Side-chain choices for a minibinder against a peptidase M1 C-terminal domain

Target sequence: MKPADELADLWSSSPLNMQDIGKMDVSSWKTYQMIYFLDQVLAKSPLPPGNVEELGKYYTKISEATNAELRLRWAQIVLKNDYQDHFSKVRDFLYCQVCEWEM

Starting binder, 94 residues: NNYKNGFLYFDVYKKVGGKKIMYAVDKKKNKKIYRVLAFIVKPSYETEFIRKQFNSLSELKSFLSSIGVSLSDLKSSDAGESLAEVVLSEDDDD

Here is the predicted structure of the unmutated complex.
Amino acid sequence: MKPADELADLWSSSPLNMQDIGKMDVSSWKTYQMIYFLDQVLAKSPLPPGNVEELGKYYTKISEATNAELRLRWAQIVLKNDYQDHFSKVRDFLYCQVCEWEM
Amino acid sequence: NNYKNGFLYFDVYKKVGGKKIMYAVDKKKNKKIYRVLAFIVKPSYETEFIRKQFNSLSELKSFLSSIGVSLSDLKSSDAGESLAEVVLSEDDDD
Repeated sequence: MKPADELADLWSSSPLNMQDIGKMDVSSWKTYQMIYFLDQVLAKSPLPPGNVEELGKYYTKISEATNAELRLRWAQIVLKNDYQDHFSKVRDFLYCQVCEWEM
Repeated sequence: NNYKNGFLYFDVYKKVGGKKIMYAVDKKKNKKIYRVLAFIVKPSYETEFIRKQFNSLSELKSFLSSIGVSLSDLKSSDAGESLAEVVLSEDDDD
């Protein structure tokens, strides 16, 4: 999990070091590595202003995830960082949880 | 008009006492069935997720009042119609 810790530290910095962030290729990460990374981001939240917006734009596989564990973490990060542009995604997550209630 | 299986969906985002809270209430149309989901981010780093069902409006109101939410706060996503307006329009005999 050491690369995930380092990446979370990079996203907690101001200004963002996009060169160092770009060196960390997450395309091969398994879901559990992504979950751990998001848990570190959540633990460090609130991040500097604008960092969560840039993170969400940079990792569409997180901000647009369909996996419930990733959607949960993104919803928590969005609310904790007051990233209002994505409050609709939090609402959509809650709506899906209500829909699953009688499954 | 954003309901599924006869449920109408309402939500609200609130900041209450430093907490950031998103509530969703799903109401069965013309029935006294209310399902509540709450997503609460506390001033600490903790996040709480609550799932409760109520079968009376008075129980629902009591719970919502305890967390600082009124039926009027809960709006449908497409029309802005509140849960208060829907309950009133149903002419129910509580």

The target comes from a tetrapod protein containing a peptidase M1 leukotriene A4 hydrolase/aminopeptidase C-terminal domain. Its site is mostly helical, with a hydrophobic patch (L72, A75, L79, F87, V90, F93, L94, V98) alongside K80, D82, R91, Y95 and W101. The binder covers it with four strands.

All structures and outcomes here reflect how a prediction model sees the interface, and none is a lab measurement. Each mutant is compared with the parent, meaning the best design so far.

The first mutant is D11G+L37M. Binder D11 rests against target R91, and L37 against target L94, Q97, V98 and W101. The modelled interface deteriorates. The complex cannot be placed reliably, so there are no new contacts to explain why.

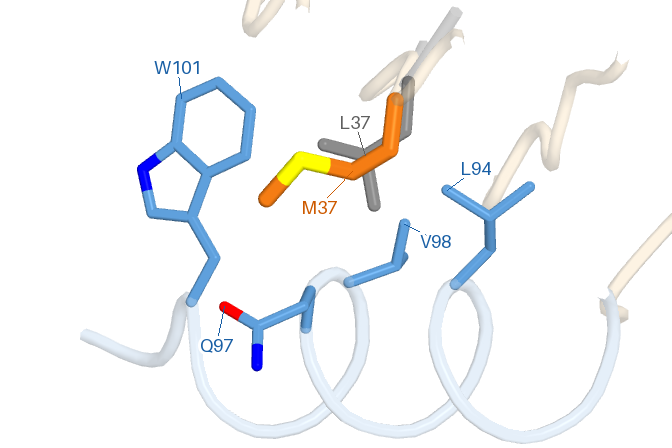
L37M near target L94, Q97, V98 and W101, with the old side chain gray, the new one orange and target residues blue. Throughout, dashed lines are the polar contacts of just the one model drawn; a bond that most other predictions lack is treated as absent in the text.

M22V+K52F changes a methionine lying on target F87, V90, R91 and L94, and a lysine that grazes target W101. It is far inferior by the score, and its binding mode is uncertain. Valine may be too short to cover the patch, although K52F could contribute.

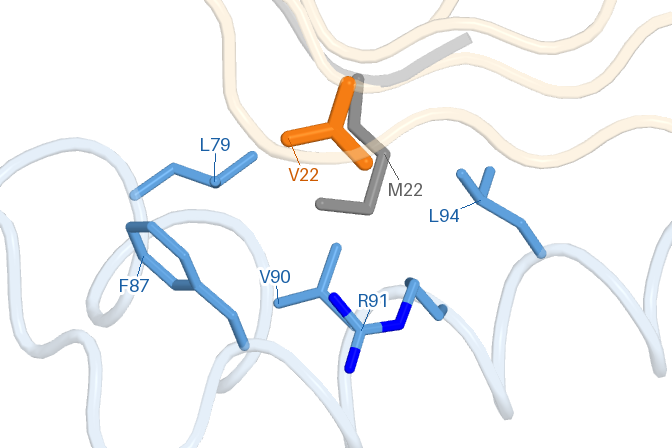
M22V with target L79, F87, V90, R91 and L94.

In F7N+R35Y, the original phenylalanine just reaches target E102, while the arginine forms a salt bridge with E102 and leans on target W101. The predicted effect is negative, with no dependable pose. Losing the charge pair is one possible cost.

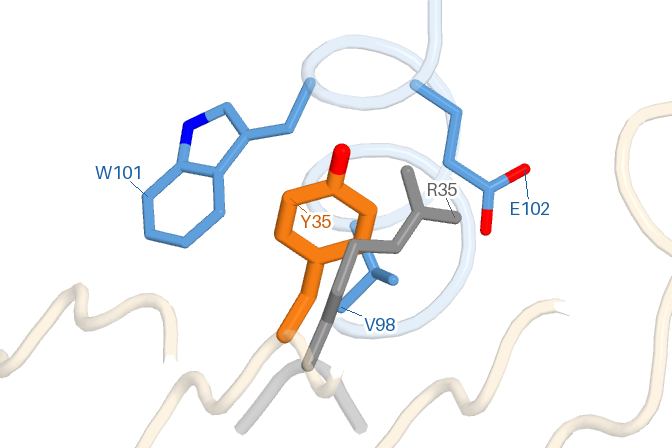
R35Y beside target V98, W101 and E102.

L37F+F39Y alters the middle of the third strand, where L37 meets the target around L94 and V98, and F39 covers target L72, A75, Q76, L79, V90 and L94. The modelled interface deteriorates sharply, and no convincing arrangement emerges. Both side chains grow, so crowding against the helices is a plausible cause.

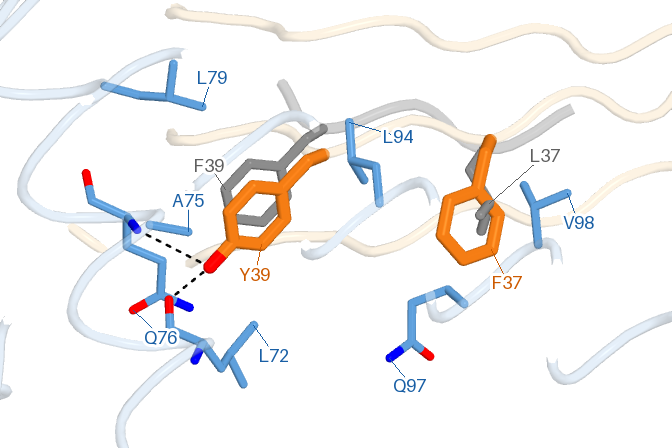
L37F+F39Y among target L72, A75, Q76, L79, L94, Q97 and V98.

Y13A+R35D removes a ring that touches target L79 and F87 and reverses the charge paired with target E102. The mutant is inferior by the score and cannot be positioned with confidence. Lost packing, repulsion between acids or both could be responsible.

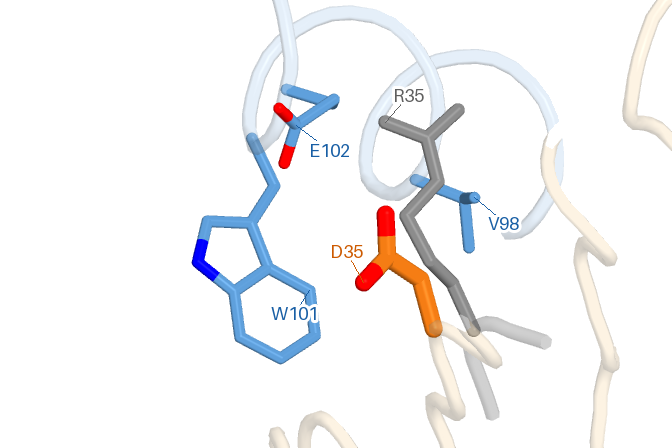
R35D with target V98, W101 and E102.

R35E+F49L replaces the same arginine, along with a phenylalanine that brushes target L94 and Q97. The predicted effect is negative, and the pose is again unreliable. All three replacements of binder R35 accompany a decline, which suggests that arginine is useful, but each has a second mutation alongside it.

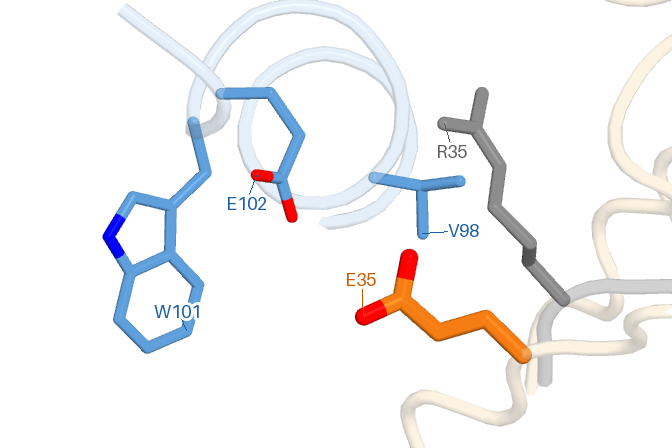
R35E near target V98, W101 and E102.

L37A+F39I puts smaller side chains at the two third-strand positions that share target L94 and together span target L72 to W101. The modelled interface improves greatly, and this becomes the parent. A37 only skims the target, while I39 sits against target A75, Q76, L79, F93 and L94. Binder R35, F49 and R51 gain packing on target V98, F93 and Q97, respectively. Less bulk probably lets the sheet settle closer, though the credit belongs to the pair.

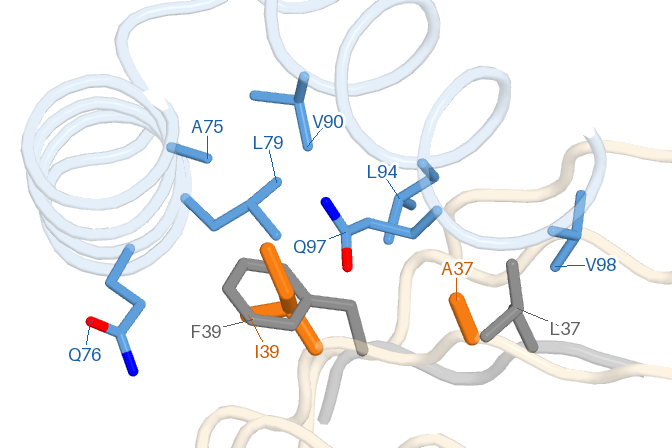
L37A+F39I among target A75, Q76, L79, V90, L94, Q97 and V98.

Next is K20Q+V41L. Binder K20 hydrogen-bonds to the backbone of target L79 and K80 and pairs with target D82, while V41 lies against the same L79 and K80. The predicted effect is neutral, so the parent stays. Q20 keeps only the bond to L79, L41 packs only against K80, and binder Y45 loses packing on target P46 and K80. The contacts do not explain why these losses cost so little.

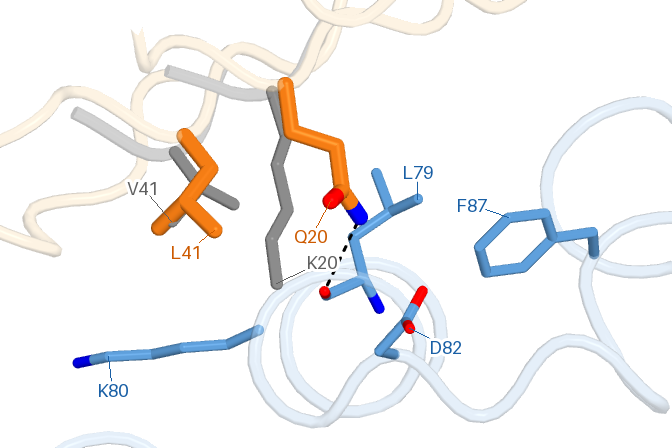
K20Q+V41L with target L79, K80, D82 and F87.

F10E+A37Q changes a phenylalanine with no consistent target contact and the alanine that skims target L94, Q97 and V98. It is inferior by the score. Q37 presses on target Q97 and V98, and binder Y9 gains a bond to the backbone of target Y95. However, binder R35 and I39 lose packing on target V98 and A75, and binder R51 loses a hydrogen bond to target Q97. The longer residue may prop the sheet away, though an effect of F10E on the fold is also possible.

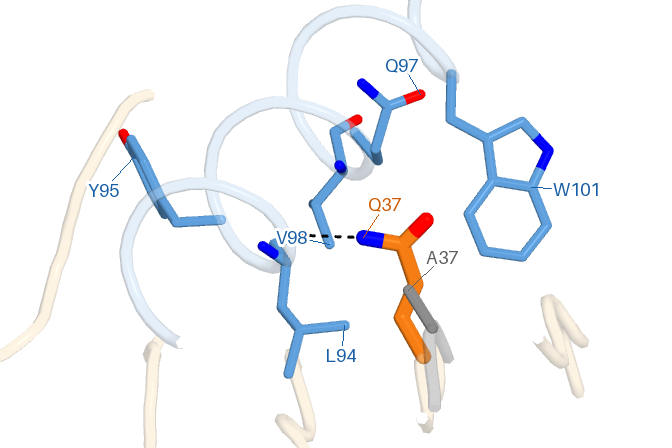
A37Q beside target L94, Y95, Q97, V98 and W101.

D26A, made alone, trims an aspartate that lies against target V98. The predicted effect is positive, and the mutation is carried forward. Alanine keeps that contact, binder Y9 gains packing on target C99, and binder R35 bonds to the backbone of V98, while binder R51 loses its bond to the backbone of target W101. A methyl group likely suits the valine better than a carboxylate, which is costly to shield from water.

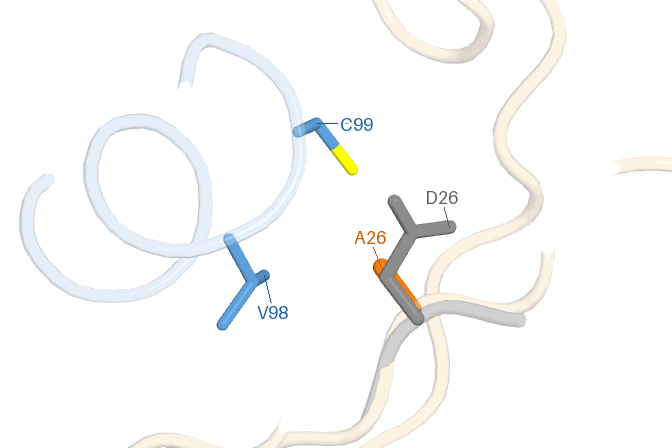
D26A with target V98 and C99.

M22Q puts an amide in place of the methionine that now spans target L79, F87, V90, R91 and L94. The modelled interface deteriorates. Glutamine still touches L79, V90 and L94 and adds a hydrogen bond to the backbone of F87. That bond apparently does not repay burying a polar group in a hydrophobic patch.

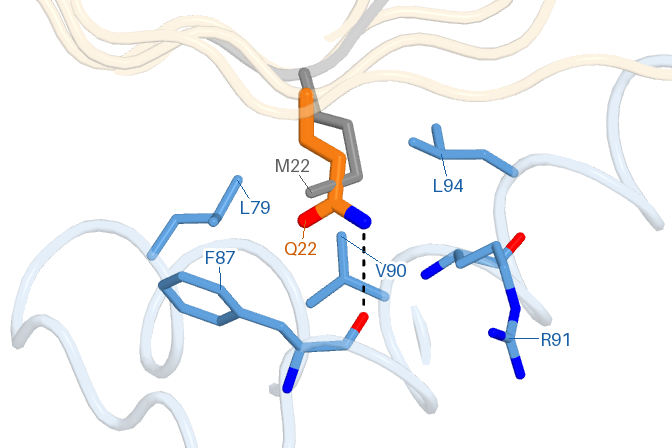
M22Q among target L79, F87, V90, R91 and L94.

D11R+K52H replaces the aspartate against target R91 and the lysine at the fringe of target W101. By the score, it is inferior. H52 remains marginal, R11 brings its positive charge close to R91, and binder F7 loses contact with target C99. Charge repulsion is the likeliest explanation, although the mutations are not separated.

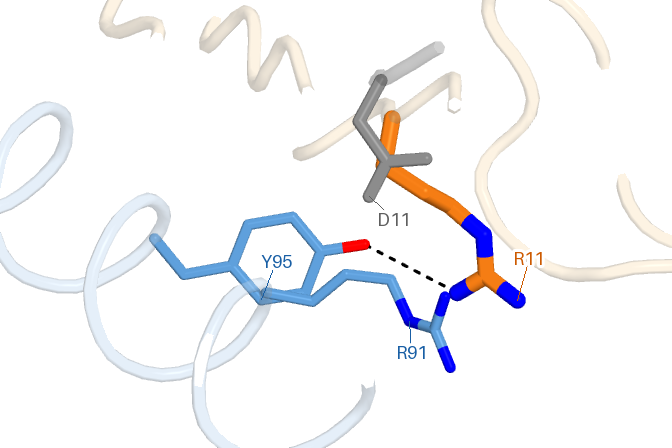
D11R beside target R91 and Y95.

Y23I+Y45G removes two tyrosines, the first without a stable target contact and the second in light contact with target K80. The modelled interface improves, and both mutations enter the parent. I23 grazes target L94, and the G45 backbone hydrogen-bonds to K80. Binder K4 gains target C99, and binder D11 gains packing and a hydrogen bond with target Y95. In exchange, binder F7 and I39 lose packing on target C99 and Q76, and binder R35 loses its bond to target V98. The sheet may be reseating slightly. Y45 makes the same backbone bond in the starting design, so that bond does not require glycine.

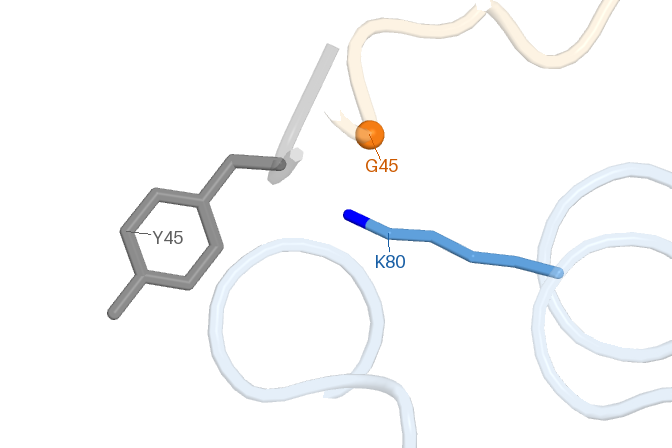
Y45G near target K80, with the old binder laid onto the new pose.

Y13F+K52Y changes the tyrosine on target L79 and F87 and the lysine just reaching target W101. It is level with the parent by the score and is not kept. F13 holds the same partners and Y52 stays peripheral, suggesting that the hydroxyl at binder position 13 is dispensable.

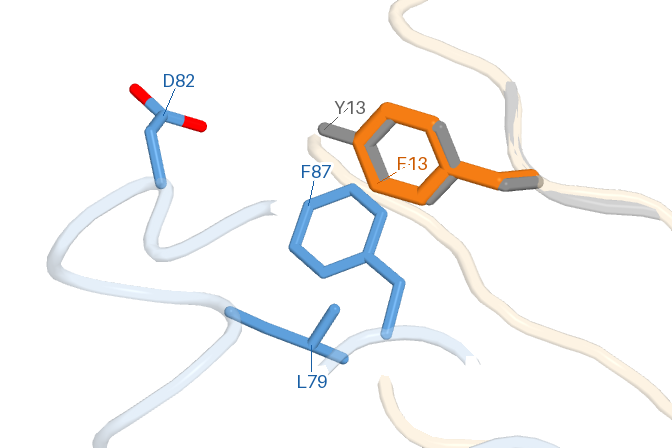
Y13F with target L79, D82 and F87.

In D11F+V12S, the original aspartate lies against target R91 and Y95, with a salt bridge to one and a hydrogen bond to the other. The valine has no lasting target contact. The modelled interface holds about even, and the parent stays. F11 touches both R91 and Y95, while S12 remains out of contact. Binder K20 and I39 gain packing on target L79 and Q76, but binder K15 loses its salt bridge to target D82, and binder M22 loses target R91 and L94. Aromatic packing may substitute for the polar bonds.

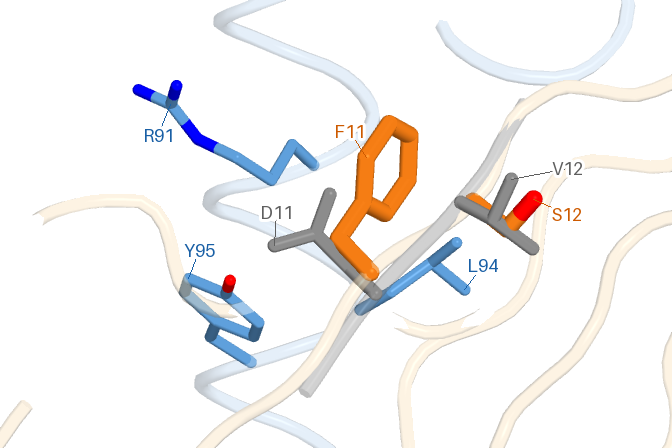
D11F+V12S near target R91, L94 and Y95.

R51S shortens an arginine that rests on target Q97 and W101 and bonds to the Q97 backbone. The predicted effect is negligible, and the mutation is not retained. Serine makes no steady contact, binder I39 regains target Q76, and binder K15 loses its pairing with target D82. The arginine's contacts, perhaps partly exposed to water, seem to add little.

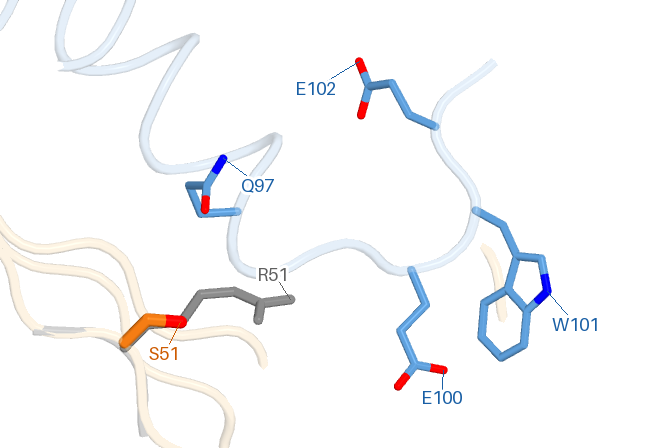
R51S with target Q97, E100, W101 and E102.

A24L enlarges an alanine facing target L94 and Y95. The modelled interface is about as good as before, so the parent stands. Leucine also reaches target V98, but binder K4 loses target C99 and binder D11 loses its contacts with Y95. The gain and losses may cancel.

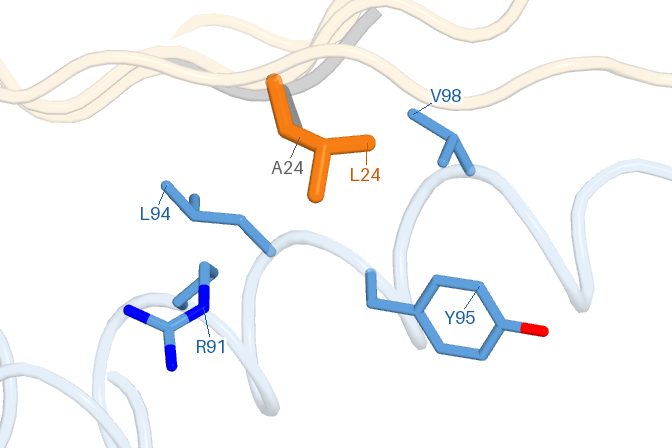
A24L beside target R91, L94, Y95 and V98.

The best design overall carries Y23I+D26A+L37A+F39I+Y45G. It is far superior to the start by the score, and its interface is predicted with confidence.

Final sequence: NNYKNGFLYFDVYKKVGGKKIMIAVAKKKNKKIYRVAAIIVKPSGETEFIRKQFNSLSELKSFLSSIGVSLSDLKSSDAGESLAEVVLSEDDDD

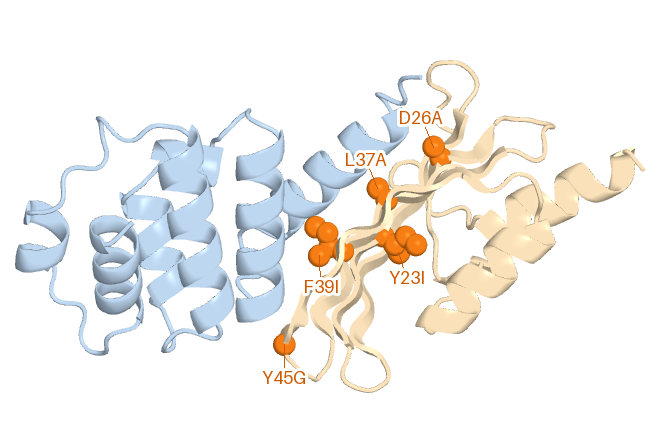
The final complex, with the target pale blue, the binder pale orange and side chains that differ from the start as orange spheres.

For this target, the predictions favor a compact, nonpolar sheet face. The largest gain comes from pairing alanine at binder position 37 with isoleucine at 39, over target L94 and its neighbors. They also favor methionine at 22 across target F87, V90 and L94, and alanine at 26 against target V98. Binder I23 and G45 help as a pair.

Around that core, the favored design keeps an aromatic ring at binder position 13 and arginine at 35, although that evidence comes from double mutants. Binder position 11 accepts aspartate or phenylalanine beside target R91, and positions 20, 24, 41 and 51 tolerate the replacements tried. The predictions argue against extra bulk at 37 and 39, a polar residue at 22 and an acid at 26, and more tentatively against a short residue at 22, an acid at 35 or a positive charge facing target R91.